# Designing a nanobody against a helical surface of a DUF541 protein

How do you grip a surface where greasy side chains lie among charges of both signs? This site on a DUF541 domain-containing protein from Microbacteriaceae mixes leucine, isoleucine and alanine with arginine and glutamate, and a binder has to compensate for any water it strips from those charges. All structures and outcomes here are a model's predictions, plausible but untested by experiment.

Target sequence: MTTIRAHGTGESHHRAERATVSAHISVASRDRSRSIAEASSLHNRIAERAHGLRERGDATWHAADPISTWTRKTYEQGSKSKVILEYVTSSRVRIKLANLDLVASLVTELAEAGVRTSVDWALTEAFRLQCERRARKAAVAEARARAEDYADALGERIDRVAIVEEPAEGAPLAAQARFASANAGGGEAEVSIPEITVRATVRGEFETAPAR

Starting nanobody: EVQLVESGGGLVQPGGSLRLSCAASGFMFFPNQSIHWVRRAPGKGEELVARIKLGDGDTYYADSVKGRFTISADISKNTAYLQMNSLRVEDTAVYYCARSTARYAGSLSISVLSHWGQGTLVTVSS

Predicted structure:
């Protein structure tokens, strides 16, 4: 008799299980060869660190991106007509840590070497998929519970489920990490392990019948 | 568990030689950092003895040790060394290894050193 459209959301919050530390190497020099040599030396040393972490089982993965060199212009202080041309050589080395006790020390180690870092937190693949499955089931249950409330207010009951639809755009099923970033940069700083939210949203269409 | 560990100190007669080692544990040396040797003689303050920039091997020596001491490093082994030759009684001190961050690698100031070892005693006496 009545068609009811209702949305449901399932979500859960979990402590991160992996941290990817991205080391951003950038060396500027007026001498192109020096910028390349210094950046390459840092890049290779960090890659060596990553290999050691993997051999110990503290990291599961790493990637060393190719180096690249580009130029930039700066101005000598107090003069708009004097341009200084610099060569900037940059690269990135990413290290995915399984041992999260090492995030703070690795970030500090890299900061003391003049290397800027960022940290991306994640769940393991298997656990994330498990949480996503649970979130989808919870989302359907919520949509139905809402539809039951509306039907009851009308003196009706849910007779059948006509449609269960995943959102096409702007509301993905995949996990979303919205926690504050780890403190990265210069000096010694505490790092707290954030929580990661796994969320699913569905739209349901329900058809009612008169209450008994 | 991040530490610098000095070794190689001991008792030696004037004119003798010693080789001090400084090994990093729990972290690696990087080429844009430097290693410093600092000594503290009885009743005296701290004196910067030598410094090496790890990436290019650029060195500094205090005038009191120039020509007698040699600082070196093997970055692949996370170890720095101080070869001390023609030792004198006034070289008697506790010798400390310390590392600068990349920001201060060119500095000769002791106050900017971030990690210190516990020291190794060198005694030069007859």
């Amino acid at each position: 008799m009545t068609t009811i459209r209702a949305h449901g959301t399932g979500e859960s919050h979990h402590r991160a299980e992996r941290a990817t530390v991205s080391a951003h190497i950038s060396v500027a020099s007026r001498d192109r060869s020096r910028s390349i040599a210094e950046a390459s030396s840092l890049h290779n040393r960090i890659a060596e660190r990553a290999h050691g972490l993997r051999e110990r089982g503290d990291a599961t993965w790493h990637a060393a991106d190719p180096i690249s060199t580009w130029t930039r212009k700066t101005y000598e202080q107090g003069s708009k007509s004097k341009v200084i041309l610099e060569y900037v050589t940059s690269s990135r080395v990413r290290i995915k840590l399984a041992n999260l006790d090492l995030v703070a020390s690795l970030v500090t180690e890299l900061a003391e070497a003049g290397v800027r870092t960022s940290v991306d937190w994640a769940l393991t693949e298997a656990f994330r998929l498990q949480c996503e499955r649970r979130a989808r089931k919870a989302a359907v249950a919520e949509a139905r519970a809402r539809a039951e409330d509306y039907a009851d207010a009308l003196g009706e009951r849910i007779d059948r489920v006509a449609i269960v639809e995943e959102p096409a755009e702007g509301a993905p099923l995949a996990a979303q990490a919205r926690f504050a970033s780890a403190n990265a940069g210069g000096g010694e700083a505490e790092v707290s392990i954030p929580e990661i939210t796994v969320r699913a949203t569905v739209r349901g269409e329900f058809e009612t019948a008169p209450a008994r | 568990e991040v530490q610098l560990v000095e070794s190689g100190g001991g008792l030696v007669q004037p004119g003798g030689s010693l080789r001090l080692s400084c090994a990093a544990s729990g972290f690696m040396f990087f080429p844009n950092q430097s290693i410093h040797w600092v000594r503290r003689a009885p009743g005296k303050g701290e004196e910067l003895v030598a410094r090496i920039k790890l990436g290019d091997g650029d060195t500094y020596y205090a005038d009191s040790v120039k020509g007698r001491f040699t600082i070196s490093a093997d970055i692949s082994k996370n170890t720095a060394y101080l070869q001390m030759n023609s030792l004198r009684v006034e070289d008697t001190a506790v010798y400390y290894c310390a590392r600068s961050t990349a920001r201060y690698a060119g500095s000769l100031s002791i106050s900017v050193l971030s990690h210190w070892g516990q020291g190794t005693l060198v005694t030069v006496s007859s």

Numbering is sequential along each chain, with no antibody scheme. The binder's CDR1 spans two helical stretches of the target, S41 to R49 and E109 to A113, while CDR3 gathers around target E112. Each trial mutates the incumbent, meaning the best binder so far.

## Trial 1: F30D

Binder F30 rests against target L42, R45, E109 and A113. Aspartate here is predicted to be severely damaging, so the starting design stays. The model finds no reliable placement for the variant, probably because a short, charged group cannot replace a ring bridging both helices.

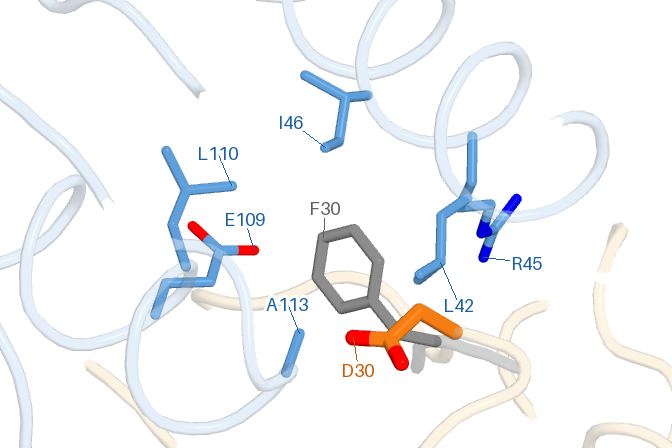
F30D overlaid on the earlier pose, with the old side chain gray, the new one orange, and target residues including L42, R45, E109 and A113 blue. Here and below, any dashes link polar atoms that lie close in one sampled model; a bond that most other predictions lack is treated as absent in the text.

## Trial 2: M28R + H115Y

Binder M28 lies across target R45, E48 and R49, its backbone hydrogen-bonded to E109, while binder H115 hydrogen-bonds to target E112. The pair badly underperforms in silico and is dropped. Its docking is uncertain. Repulsion between the new arginine and the target's arginines is plausible, though the tyrosine could also contribute.

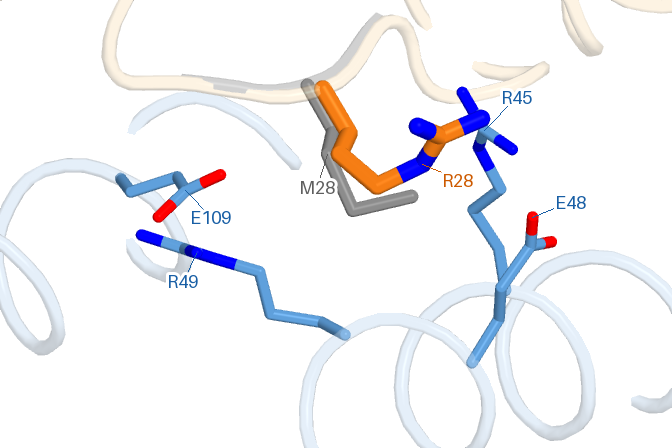
M28R overlaid on the earlier pose, beside target R45, E48, R49 and E109.

## Trial 3: G26R + P31V

Binder G26 grazes target R49, and binder P31 sits against target S41, L42 and R45. The combination is predicted to be damaging, and the incumbent stands.

The arginine only brushes target R49 and E109, while the valine meets E38 and S41. Nearby packing rearranges, with binder F30 trading target E109 for I46 and binder N32 leaving target L42. These mixed changes offer no clear cause.

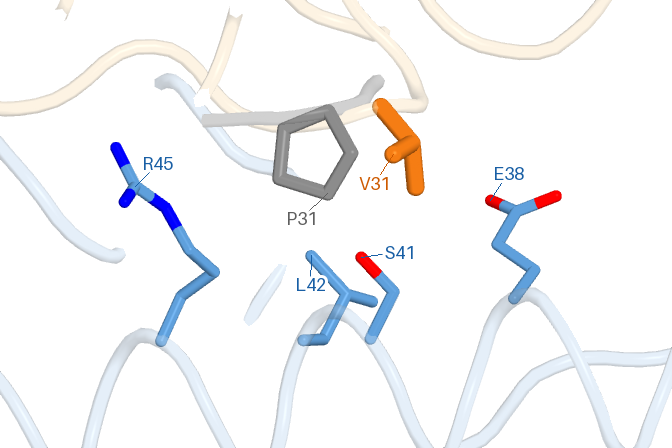
P31V with target E38, S41, L42 and R45.

## Trial 4: F27N

The ring of binder F27 leans on target E109. Asparagine underperforms in silico, so phenylalanine stays. The new residue still touches E109, which suggests that a broad ring covers the glutamate's carbon chain better than a small amide does.

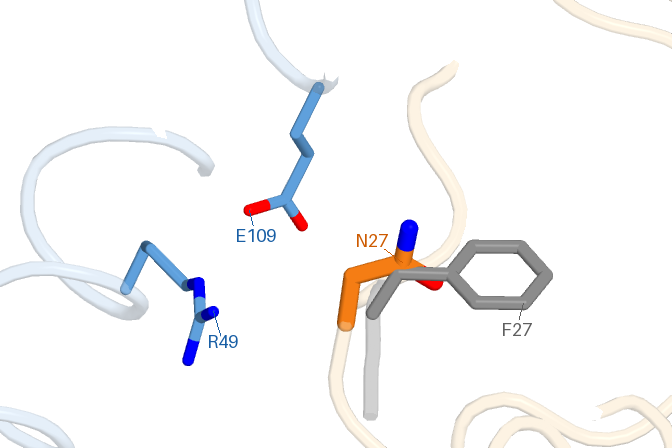
F27N with target R49 and E109.

## Trial 5: M28H + T101N

Binder M28 covers target R45, E48 and R49, and binder T101 touches target E112. These mutations are predicted to be highly damaging, and neither is kept. No dependable complex emerges. Histidine may be too polar to replace methionine, but its effect cannot be separated from the asparagine's.

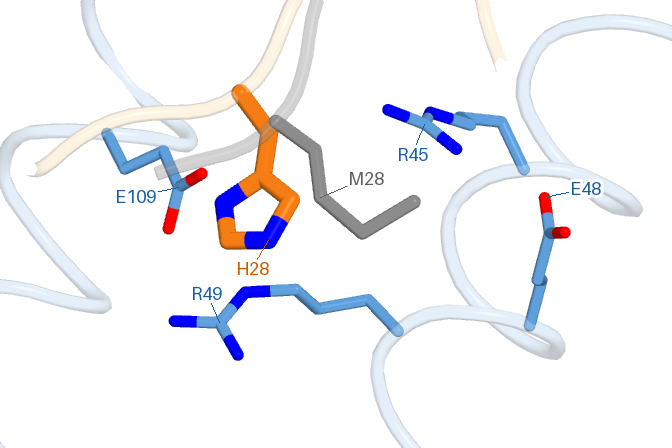
M28H with target R45, E48, R49 and E109.

## Trial 6: P31L + N32H

Binder P31 contacts target S41, L42 and R45. Its neighbour N32 touches target L42 and hydrogen-bonds to the backbone of A113. In silico, the variant underperforms by a wide margin and is discarded. The model cannot settle its position, perhaps because two larger side chains distort this closely fitted stretch of loop.

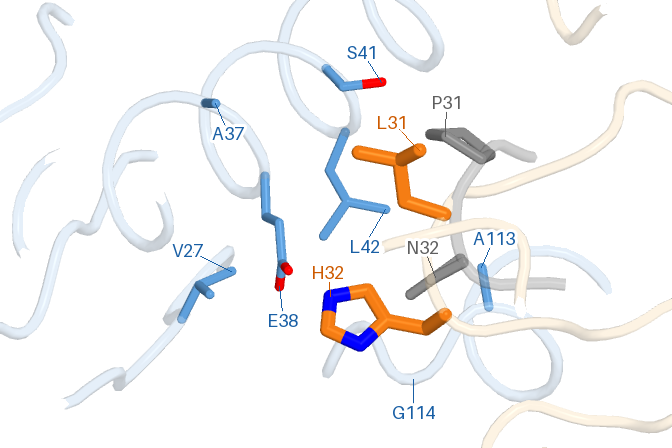
P31L + N32H with target residues including E38, S41, L42 and A113.

## Trial 7: H115K

Binder H115 makes a hydrogen bond to target E112. Lysine outperforms it in silico, giving a new incumbent. The contact becomes a salt bridge. Lysine is reliably positive near neutral pH, whereas histidine is mostly uncharged, so better charge pairing is the likely reason.

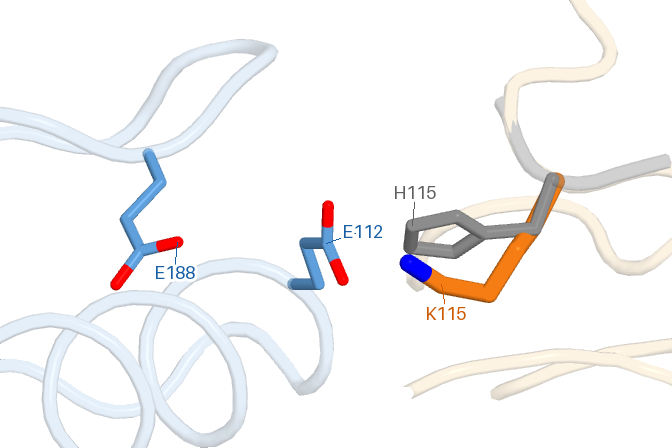
H115K with target E112 and E188.

## Trial 8: N32F

Binder N32 links target L42 with the backbone of A113. Phenylalanine is predicted to be very damaging and is not retained.

The ring reaches target V27, E38 and L42, but the hydrogen bond disappears and the nanobody shifts. Binder F27 loses target E109, and binder F30 loses target L42. Making room for the ring seems to cost more than its new contacts return.

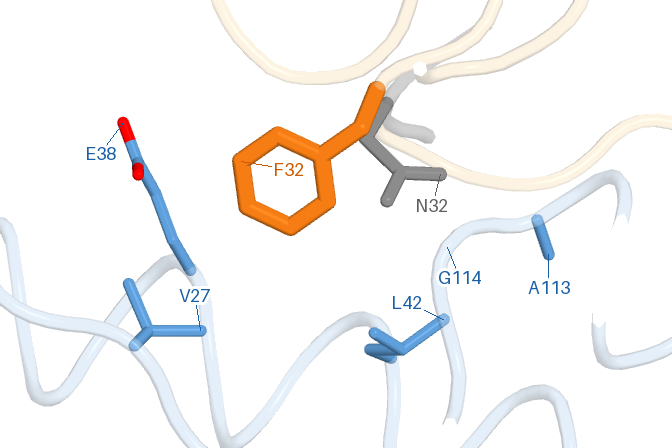
N32F with target V27, E38, L42, A113 and G114.

## Trial 9: M28Y + K115N

Binder M28 spans target R45, E48 and R49, while binder K115 pairs with target E112. This variant underperforms in silico, leaving the incumbent in place.

Tyrosine keeps the target's two arginines and the backbone bond to E109 but loses E48. Asparagine finds no lasting partner. The missing salt bridge is a reasonable suspect, although tyrosine may share the blame.

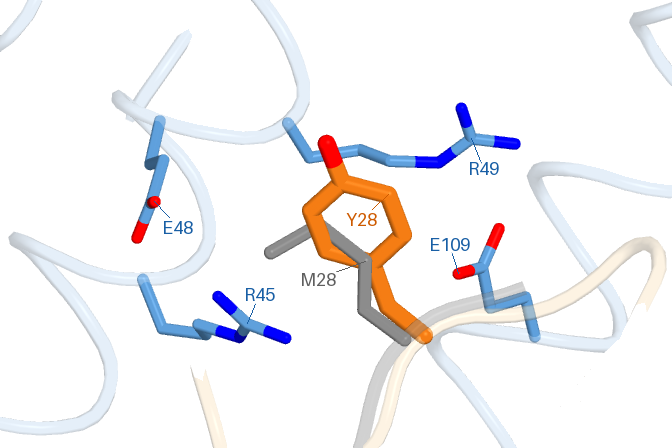
M28Y with target R45, E48, R49 and E109.

## Trial 10: M28F + S114T

Binder M28 again starts on target R45, E48 and R49, whereas binder S114 has no consistent target contact. Together the mutations are predicted to be advantageous, and both join K115 in the incumbent.

Phenylalanine preserves all of methionine's contacts, and threonine just skims target G185. A rigid, nonpolar ring may fit well over the carbon stems of the charged side chains, but a contribution from threonine cannot be excluded.

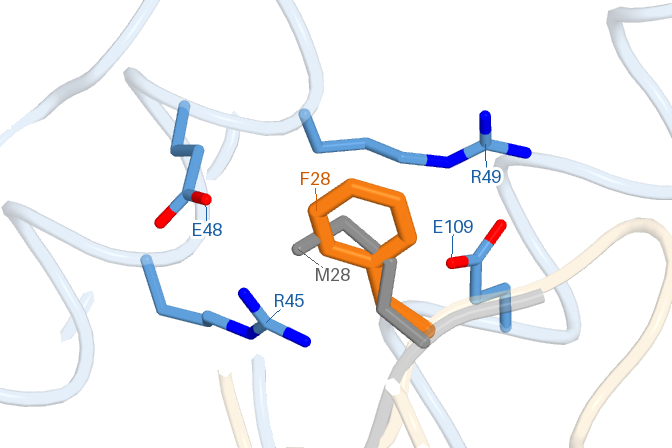
M28F with target R45, E48, R49 and E109.

## Trial 11: Q33F

Binder Q33 hydrogen-bonds to the backbone of target E112. The replacement underperforms sharply in silico, so glutamine remains.

The ring lies against target E112 and A113 but cannot form that bond. Binder G26 also loses a backbone hydrogen bond to target R49, and binder R99 loses its packing against target E112. Added bulk may therefore disturb the fit beyond the mutated position.

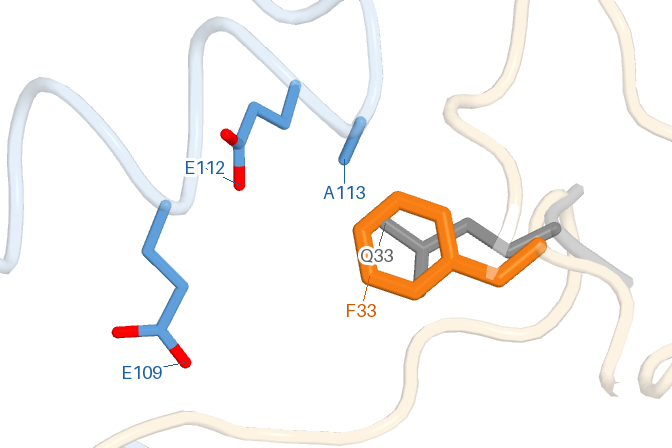
Q33F with target E109, E112 and A113.

## Trial 12: F28L + P31A

Binder F28 covers target R45, E48 and R49, and binder P31 meets target S41, L42 and R45. The pair is predicted to be tolerated, finishing about level with the incumbent, which stays.

Leucine retains both target arginines and the backbone bond to E109 but gives up E48, and alanine hardly reaches S41. Binder F30 loses target E109 and binder N32 loses target L42, as in trial 3, so those contacts alone do not appear decisive. Why the sparser packing costs so little is unclear.

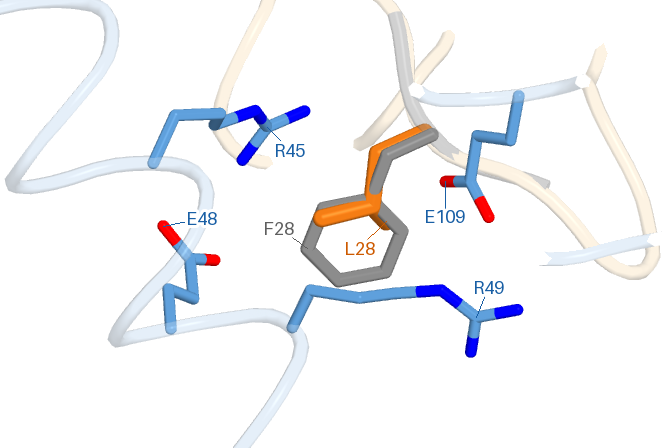
F28L with target R45, E48, R49 and E109.

## Trial 13: F28P + T101S

Besides covering target R45, E48 and R49, binder F28 bonds through its backbone to target E109. Binder T101 adjoins target E112. The change is predicted to be severely damaging and is set aside. The binding geometry is unresolved. Proline lacks a backbone NH and probably cannot make the E109 bond, while serine may remove some packing.

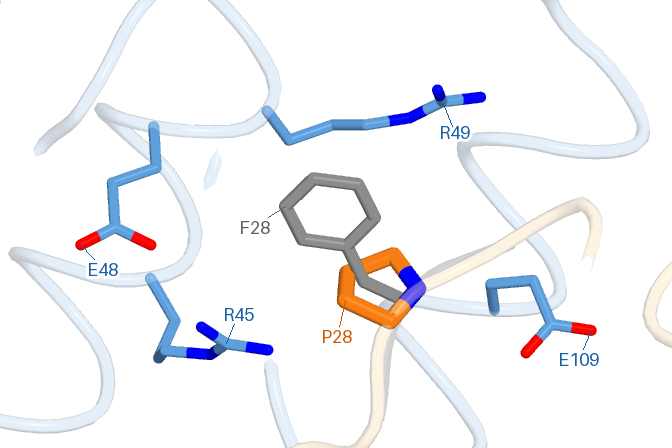
F28P with target R45, E48, R49 and E109.

## Trial 14: F27K + F28D

Binder F27 rests on target E109, and binder F28 on target R45, E48 and R49. The charged pair greatly underperforms in silico, so both rings stay. The model offers no convincing arrangement. Although opposite charges lie nearby on the target, pairing with them may not repay the lost packing and the cost of shedding water.

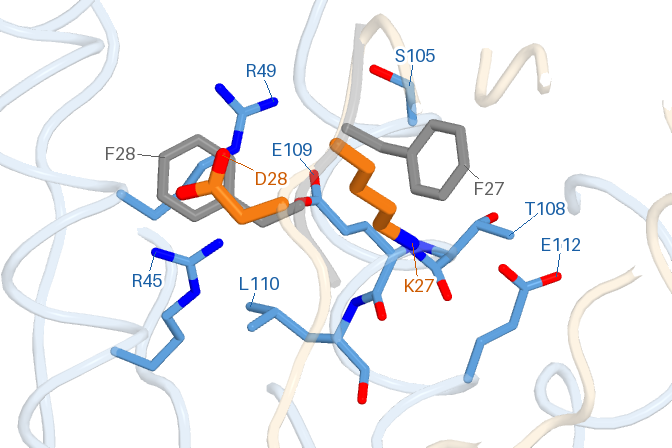
F27K + F28D overlaid on the earlier pose, with target residues including R45, R49, E109 and E112.

## Trial 15: F30Y + T101H

In the incumbent, binder F30 nestles among target L42, R45, I46, E109 and A113, and binder T101 touches target E112. The variant outperforms the incumbent in silico and replaces it.

Tyrosine keeps the ring's contacts and adds a hydrogen bond to target E109. Histidine stays against target E112 and bonds to the backbone of A111, while binder Q33 gains packing on target A113. Adding hydrogen bonds without sacrificing packing probably explains the gain, though neither mutation is tested alone.

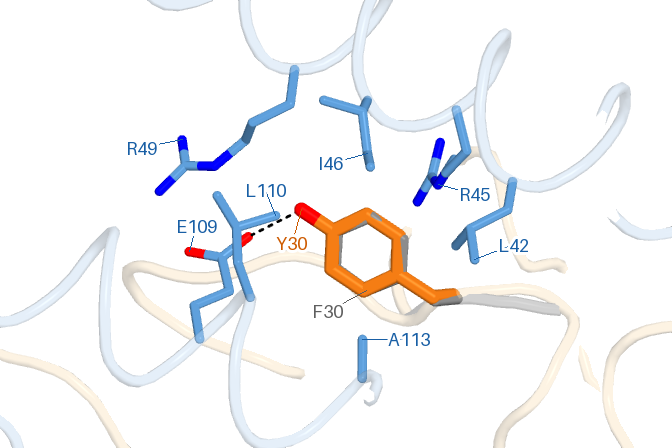
F30Y with target residues including L42, R45, I46, E109 and A113.

## The resulting design: M28F + F30Y + T101H + S114T + H115K

The best design overall far outperforms the starting nanobody in silico, and its interface is modelled with confidence.

Final sequence: EVQLVESGGGLVQPGGSLRLSCAASGFFFYPNQSIHWVRRAPGKGEELVARIKLGDGDTYYADSVKGRFTISADISKNTAYLQMNSLRVEDTAVYYCARSHARYAGSLSISVLTKWGQGTLVTVSS

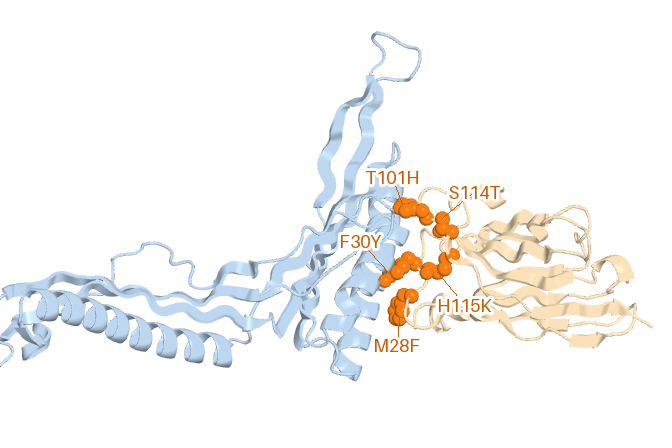
The whole final complex, with the target pale blue, the binder pale orange, and side chains that differ from the start as orange spheres.

## What this target wants from a binder

The predictions favor a largely nonpolar CDR1 face over the target's helices, despite their many charges. That means phenylalanine at binder position 27, a hydrophobic residue such as phenylalanine or leucine at 28, and an aromatic ring at 30, where tyrosine can also bond to target E109. Proline suits binder position 31, with alanine tolerated alongside F28L.

Around that face, the model prefers well-placed polar groups. Binder N32 and Q33 bond to the target backbone at A113 and E112, and binder F29, I75 and N78 hold target R45. In CDR3, R99 pairs with target E112, while binder H101 and A102 engage the nearby target backbone. Lysine is favored at binder position 115, although its salt bridge is not among the final model's contacts.

The predictions argue against aspartate at binder position 30, asparagine at 27, and phenylalanine at 32 or 33. Charged residues, histidine and proline at 28 also look risky, though that evidence comes entirely from paired mutations.